Substitutions in a minibinder against a Glycomyces NUDIX protein

The binder covers a strand of the target, a NUDIX domain-containing protein from Glycomyces, along with a neighboring helix and adjoining loops. All structures and effects on binding are computed predictions, not measurements.

Target sequence: MDTTRRTARVFLFDDQGRLVLIKRTRPGEDPYWVLPGGGIDPGETPEAAVRREAFEELGAHIASIDLVVTAHFPSQAMVLFTAKLVSMDIGARTGSEFTQPGRGRYDIELVPPDTLPHINLQPVEAHTFVLENPGVFSRR

Starting binder, 83 residues: KLRLRGIAQRDENGVIDIYPFPLPADDEDDEEEYEYEARRHRKGDAPVLPIPEIEVDENATEEELREKAREMFRQALRLVRAQ

Backbone model:
């Protein structure tokens, strides 16, 4: 099966230097925290993808999108950015899947960067990045 | 079995680029393939570093391939940080 996936994710900082994360808690499972982002659509740049996904997932507008990592694995290509949160309207993106029984929870959390190594951060590559670069975001 | 190698680079702006590539079935072309791929993917004047080779089963599942990619990613990050 030839299923190359391209994704773009973003370390998104508010004006206090906290990261915007999406906490997913499914019934019977431990929680995990996801960076905003997702699949890159055909014809879409990675930057456009993270702008689109930030709005879809958070109702957020972002700026100062800076490249951190590109990785070109055949089965999975990934791009990691940093960016600054300009505005967020969570109500626009907390629709029926957030409140439906049995689907689990999608909670938006603002966390200090120093917590990232100590939580189940997804994607795994983002977690690996922060583990291998301790304190990289401490001055935010 | 397939063999994967890769390059890792951290440029002057701190941006990390990781590019895996397959190796030939025998060992005689390994260094030639590395030099070709390194030249093709080099960005700026920063050093390009070789990621250690990883073996992959020719019949590897998608999940097995993702696990190998994660291992290469970790090794690449450690390599560029040691610079």
């Amino acid at each position: 099966m030839d299923t190359t996936r391209r994704t773009a994710r973003v370390f998104l900082f508010d004006d206090q230097g906290r990261l915007v994360l999406i906490k997913r808690t499914r019934p019977g499972e431990d929680p995990y925290w996801v960076l905003p982002g997702g699949g890159i659509d055909p014809g879409e740049t990675p930057e456009a993808a993270v702008r689109r996904e930030a709005f879809e997932e958070l109702g957020a507008h972002i700026a100062s999108i800076d490249l951190v990592v590109t990785a070109h694995f055949p089965s999975q290509a990934m791009v990691l950015f940093t960016a600054k949160l300009v505005s967020m309207d969570i109500g626009a993106r907390t629709g029926s899947e957030f409140t439906q029984p049995g689907r689990g929870r999608y909670d938006i959390e603002l966390v200090p960067p120093d917590t990232l190594p100590h939580i189940n951060l997804q994607p795994v590559e983002a977690h690996t990045f922060v583990l291998e670069n301790p304190g990289v975001f401490s001055r935010r | 079995k397939l063999r994967l190698r890769g390059i890792a680079q951290r440029d002057e702006n701190g941006v990390i680029d990781i590019y895996p590539f397959p190796l030939p079935a025998d060992d005689e072309d390994d260094e030639e393939e590395y030099e070709y791929e390194a030249r093709r993917h080099r960005k700026g004047d920063a050093p390009v570093l070789p990621i250690p080779e990883i073996e992959v089963d020719e019949n590897a599942t998608e999940e097995e391939l993702r696990e190998k990619a994660r291992e290469m990613f970790r090794q690449a990050l450690r390599l560029v940080r040691a610079q």

Residues belong to the binder unless labeled as the target's. Initially, Ile16 and Ile18 in the binder's second strand form backbone hydrogen bonds with target Val68, Thr70 and His72. Its second helix sets Phe73 and Leu77 against the target's strand and helix, with Arg74, Arg78 and Arg81 near target Glu132.

Round 1 puts histidine in place of both Lys43 and Arg74, and predicted binding is much weaker. No reliable pose emerges. Loop residue Lys43 has no steady contact, whereas Arg74 lies against target Thr128 and Glu132, where a shorter, mostly neutral histidine may fit poorly.

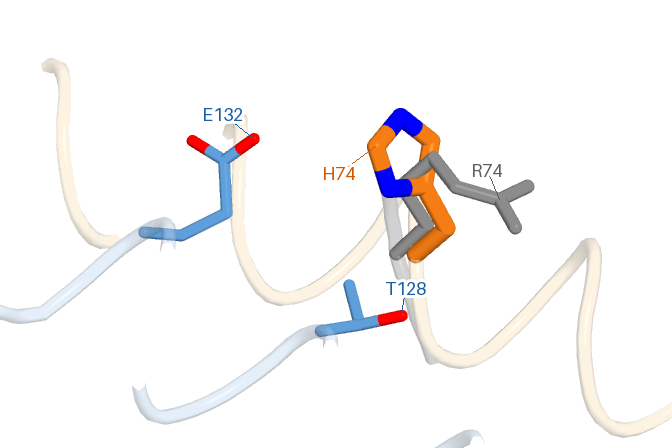
Histidine in place of Arg74 near target Thr128 and Glu132, with old side chains gray, new ones orange and target residues blue. Dashes in these pictures mark polar contacts in a single prediction; only those that persist from model to model count as bonds in the text.

Round 2 places leucine at both Pro20 and Pro22, in the second strand. Against the running best, this variant wins by a wide margin on predicted affinity and is carried forward. Unlike proline, leucine has a backbone NH to donate, and Leu20 hydrogen-bonds to the backbone of target His72 while still touching target Phe73. Leu22 and Leu4 gain contact with target Pro74, although Asp17 loses its bond to target His72. Extended strand pairing plausibly contributes.

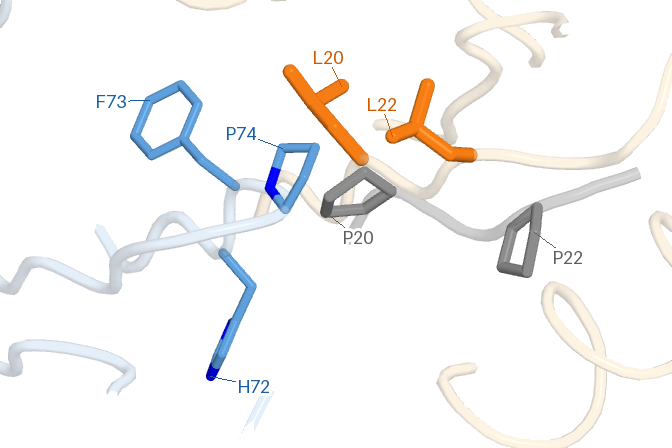
Leucine in place of Pro20 and Pro22, beside target His72, Phe73 and Pro74.

Round 3 brings alanine in place of Ile16 and valine in place of Phe73, and the computed consequence for complex formation is a large loss. Ala16 keeps the backbone bonds, but Val73 no longer reaches target Val69 or Thr128. Both side chains shrink, probably leaving hydrophobic surface uncovered.

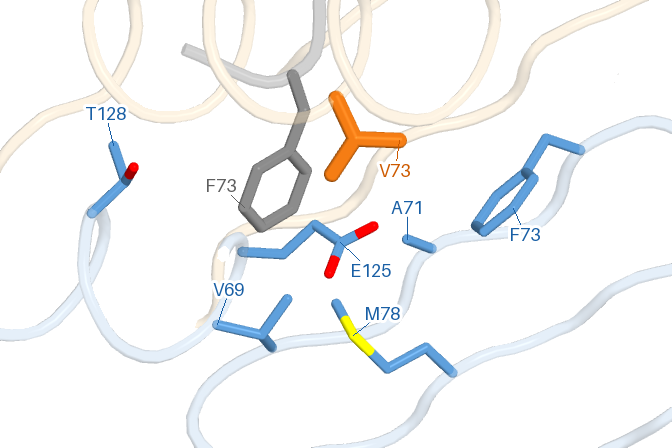
Valine in place of Phe73, among target Val69, Ala71, Phe73, Glu125 and Thr128.

With leucine in place of Phe73 and glutamate in place of Leu77 in round 4, binding is predicted to be much weaker. Leu73 loses touch with target Val69, Ala71 and Phe73. Glu77 hydrogen-bonds to target Asn133 but brings negative charge near target Glu132. Either change could be responsible.

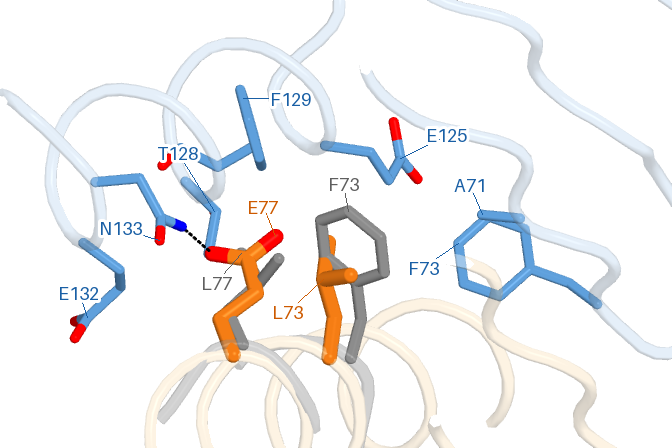
Leucine in place of Phe73 and glutamate in place of Leu77, near target Ala71, Phe129 and Glu132.

Round 5 has tryptophan in place of Phe73 and phenylalanine in place of Arg81, and roughly ties the running best on predicted affinity. Trp73 keeps the old contacts, reaches target Met78 and hydrogen-bonds to the backbone of target Glu125. Phe81 trades a hydrogen bond for packing against target Phe129, Glu132 and Asn133, while Ile18 and Ala69 lose contacts. A larger aromatic seems to fit at 73.

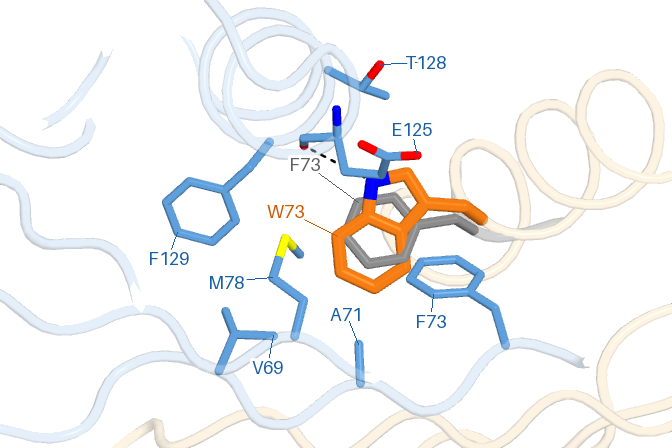
Tryptophan in place of Phe73, among target Val69, Met78, Glu125 and Thr128.

In round 6, lysine in place of Arg40 and serine in place of Ala69 make little computed difference to complex formation. Position 40, in the first helix, stays off the interface, and the similarly small Ser69 still touches target Phe73.

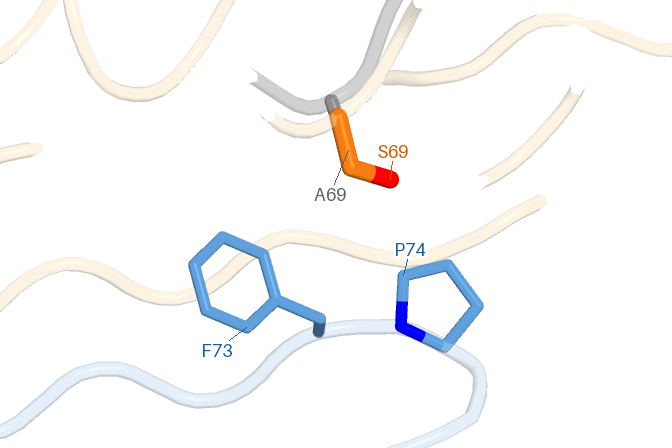
Serine in place of Ala69, beside target Phe73 and Pro74.

After round 7's proline in place of Leu20 and serine in place of Ala25, modelled binding is much weaker. Proline gives up the backbone bond to target His72, and Leu4 and Leu22 lose target Pro74. Since loop position 25 has no steady contact, the result suggests that position 20 matters in round 2's gain.

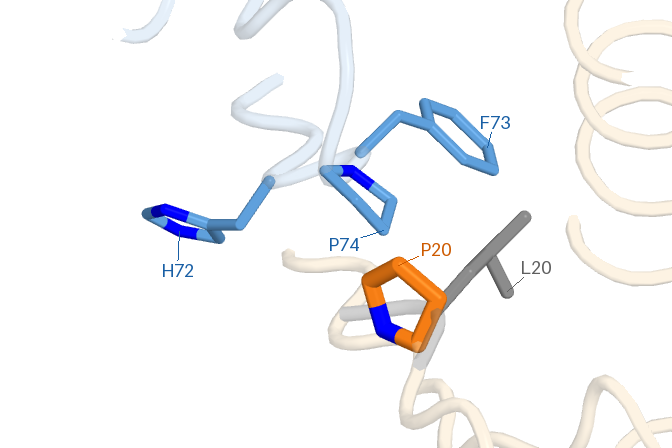
Proline in place of Leu20, beside target His72, Phe73 and Pro74.

Round 8 uses valine in place of Ile16 and tyrosine in place of Leu20, and loses to the running best on predicted affinity. Both keep their backbone bonds, but binder Phe73 parts from target Phe73. Side-chain fit may therefore matter beyond strand pairing.

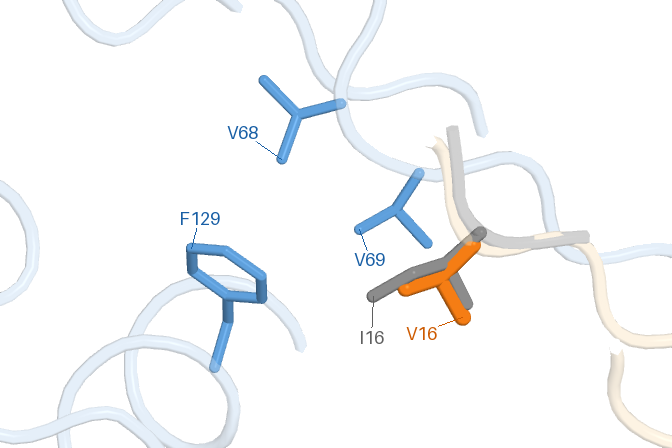
Valine in place of Ile16, near target Val68, Val69 and Phe129.

For round 9, aspartate in place of Leu4 and lysine in place of Leu77 bring a large computed loss in complex formation, with no dependable pose. Leu4, in the first strand, covers target Pro74, and Leu77 meets target Thr128, Phe129 and Glu132. Charges probably suit these largely nonpolar contacts poorly.

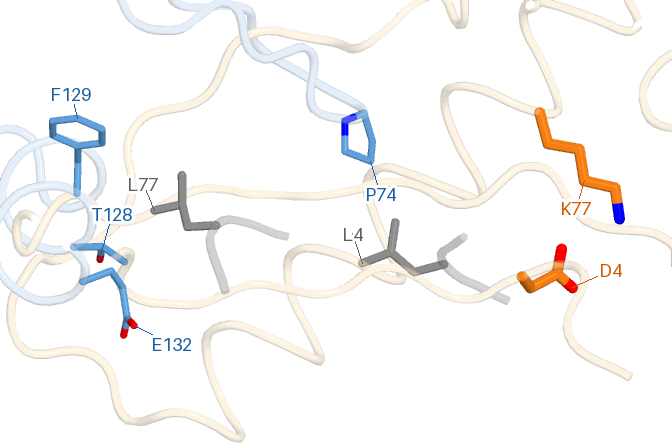
Aspartate in place of Leu4 and lysine in place of Leu77, overlaid on the earlier pose near target Pro74 and Phe129.

Binding after round 10, with valine in place of His41 and isoleucine in place of Leu77, is predicted to be about the same. His41 only grazes target His72, and Val41 has no steady contact. Ile77 stays hydrophobic but retains only target Glu132, so leucine's other contacts appear dispensable.

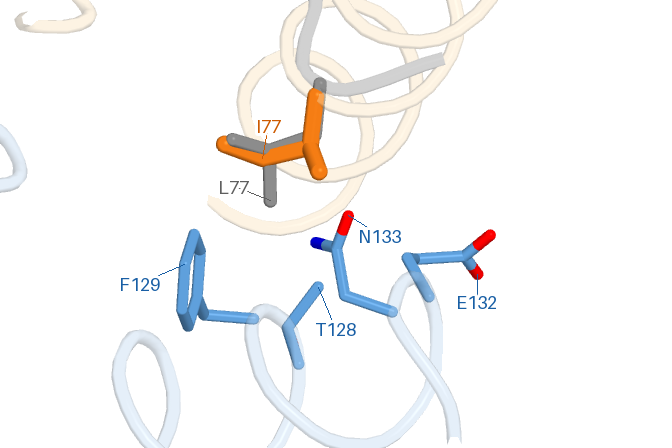
Isoleucine in place of Leu77, near target Thr128, Phe129, Glu132 and Asn133.

Round 11, with lysine in place of Leu65 and tyrosine in place of Leu77, trails the running best on predicted affinity. Lys65, in the second helix, loses a marginal contact with target Pro74, while Tyr77 keeps leucine's partners. The contacts do not clearly explain the loss.

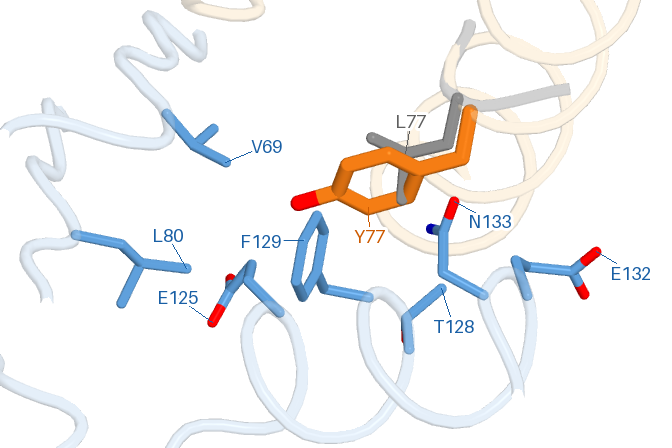
Tyrosine in place of Leu77, near target Thr128, Phe129 and Glu132.

In round 12, lysine in place of Ile18 and tyrosine in place of Arg74 sharply reduce predicted complex formation, leaving no reliable pose. Ile18 rests on target Ala71 within the strand pairing, where burying a charge could be costly. The bulky ring at 74 may also contribute.

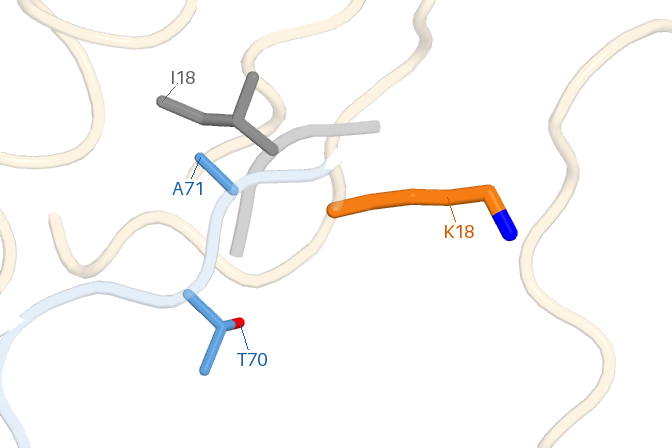
Lysine in place of Ile18, overlaid on the earlier pose beside target Thr70 and Ala71.

With glutamine in place of Val48 and isoleucine in place of Leu77 in round 13, predicted binding is stronger, and this becomes the running best. Loop position 48 has no steady contact either way, Ile77 again touches only target Glu132, and Val15 gains target Val68. Because Ile77 also appears in round 10's tie, it cannot simply take the credit, and the contacts leave the gain largely unexplained.

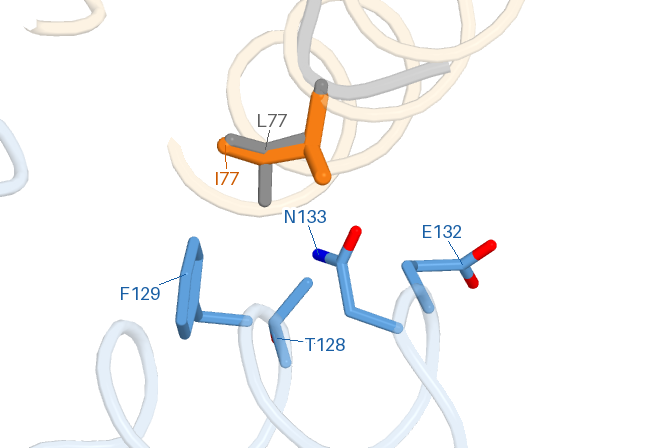
Isoleucine in place of Leu77, with target Thr128, Phe129, Glu132 and Asn133.

Round 14 carries tyrosine in place of Ala69 and asparagine in place of Arg81, and is about level with the running best on predicted affinity. Tyr69 extends to target Pro74 and Gln76. Asn81 keeps the bond to target Glu132's backbone and adds one to target Asn133, while Val15 loses target Val68. The added contacts bring no evident benefit.

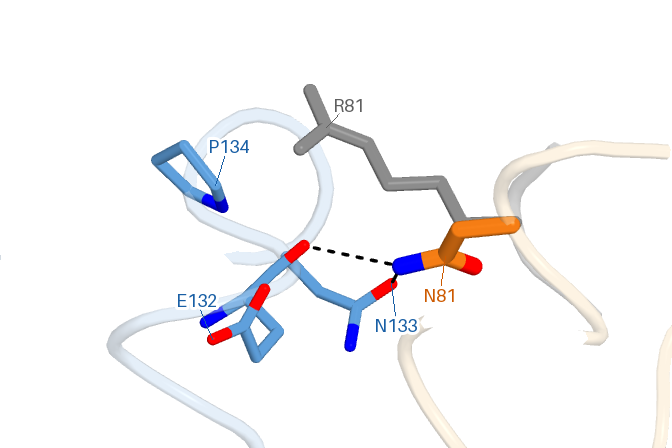
Asparagine in place of Arg81, beside target Glu132, Asn133 and Pro134.

In round 15, tryptophan in place of Tyr19 and methionine in place of Arg74 leave computed complex formation essentially unchanged. Trp19 still rests on target His72. Met74 keeps target Thr128 but forfeits the running best's salt bridge to target Glu132, which thus appears nonessential.

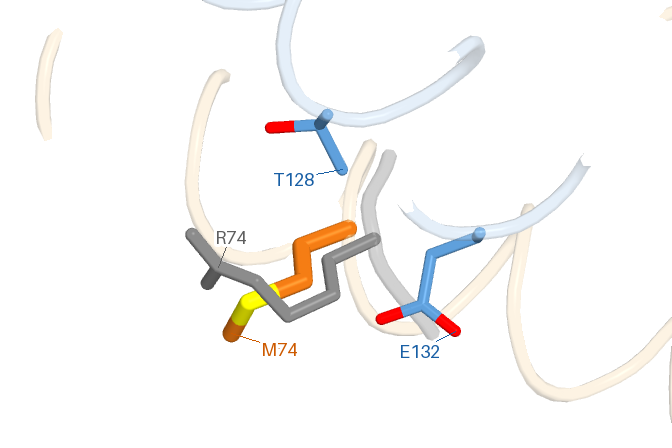
Methionine in place of Arg74, near target Thr128 and Glu132.

After isoleucine in place of Val15 and aspartate in place of Glu62 in round 16, expected binding is about the same. Ile15 keeps target Leu67 but loses target Val68 and Val69, and Asp62 drops a faint contact with target Ser75. Both are conservative substitutions at the interface's edges.

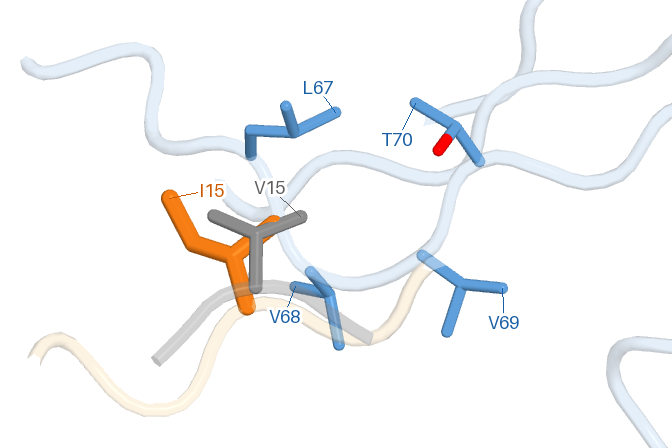
Isoleucine in place of Val15, along target Leu67, Val68, Val69 and Thr70.

Round 17, with leucine in place of Arg74 and asparagine in place of Arg81, roughly matches the running best on predicted affinity. Leu74 lies against target Thr128 and Glu132 without a salt bridge, and Asn81 bonds as in round 14. Neither position seems to require a positive charge.

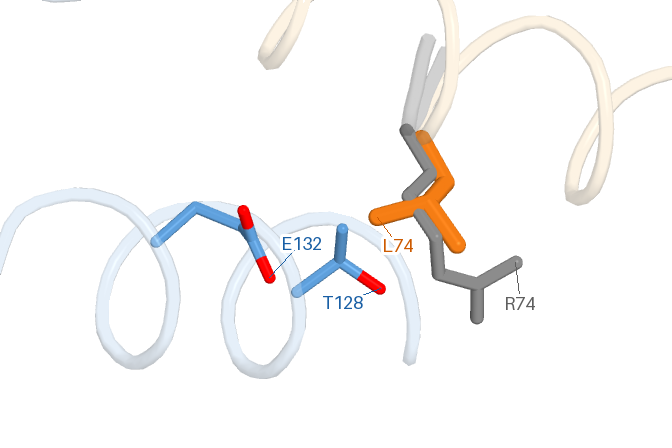
Leucine in place of Arg74, near target Thr128 and Glu132.

The best design overall is that of round 13, with Leu20, Leu22, Gln48 and Ile77. Its interface is confidently modelled, and it is predicted to bind much more strongly than the starting design.

Final sequence: KLRLRGIAQRDENGVIDIYLFLLPADDEDDEEEYEYEARRHRKGDAPQLPIPEIEVDENATEEELREKAREMFRQAIRLVRAQ

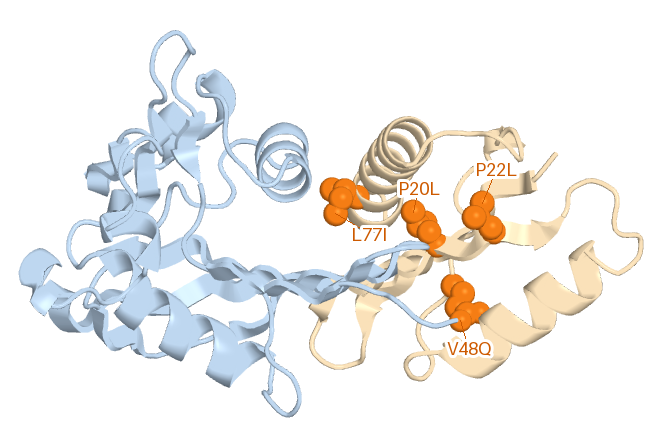
The final complex, with the target pale blue, the binder pale orange and side chains that differ from the start as orange spheres.

Substitutions come in pairs throughout, so preferences at single positions are inferences. The predictions favor a strand that pairs with target Val68, Thr70 and His72 through positions 16, 18 and 20, with isoleucine at 16 and 18 and leucine rather than proline at 20. Leucines at 4 and 22 cover target Pro74. On the helix, they favor a large aromatic at 73, bridging the target's strand and helix, and leucine or isoleucine at 77. Position 74 accepts arginine, methionine or leucine, while 69 and 81 tolerate varied side chains. The features to avoid, all seen in variants with weaker predicted binding, are smaller side chains at 16 and 73, charges at 4, 18, 65 and 77, proline at 20, and aromatic rings at 20, 74 and 77.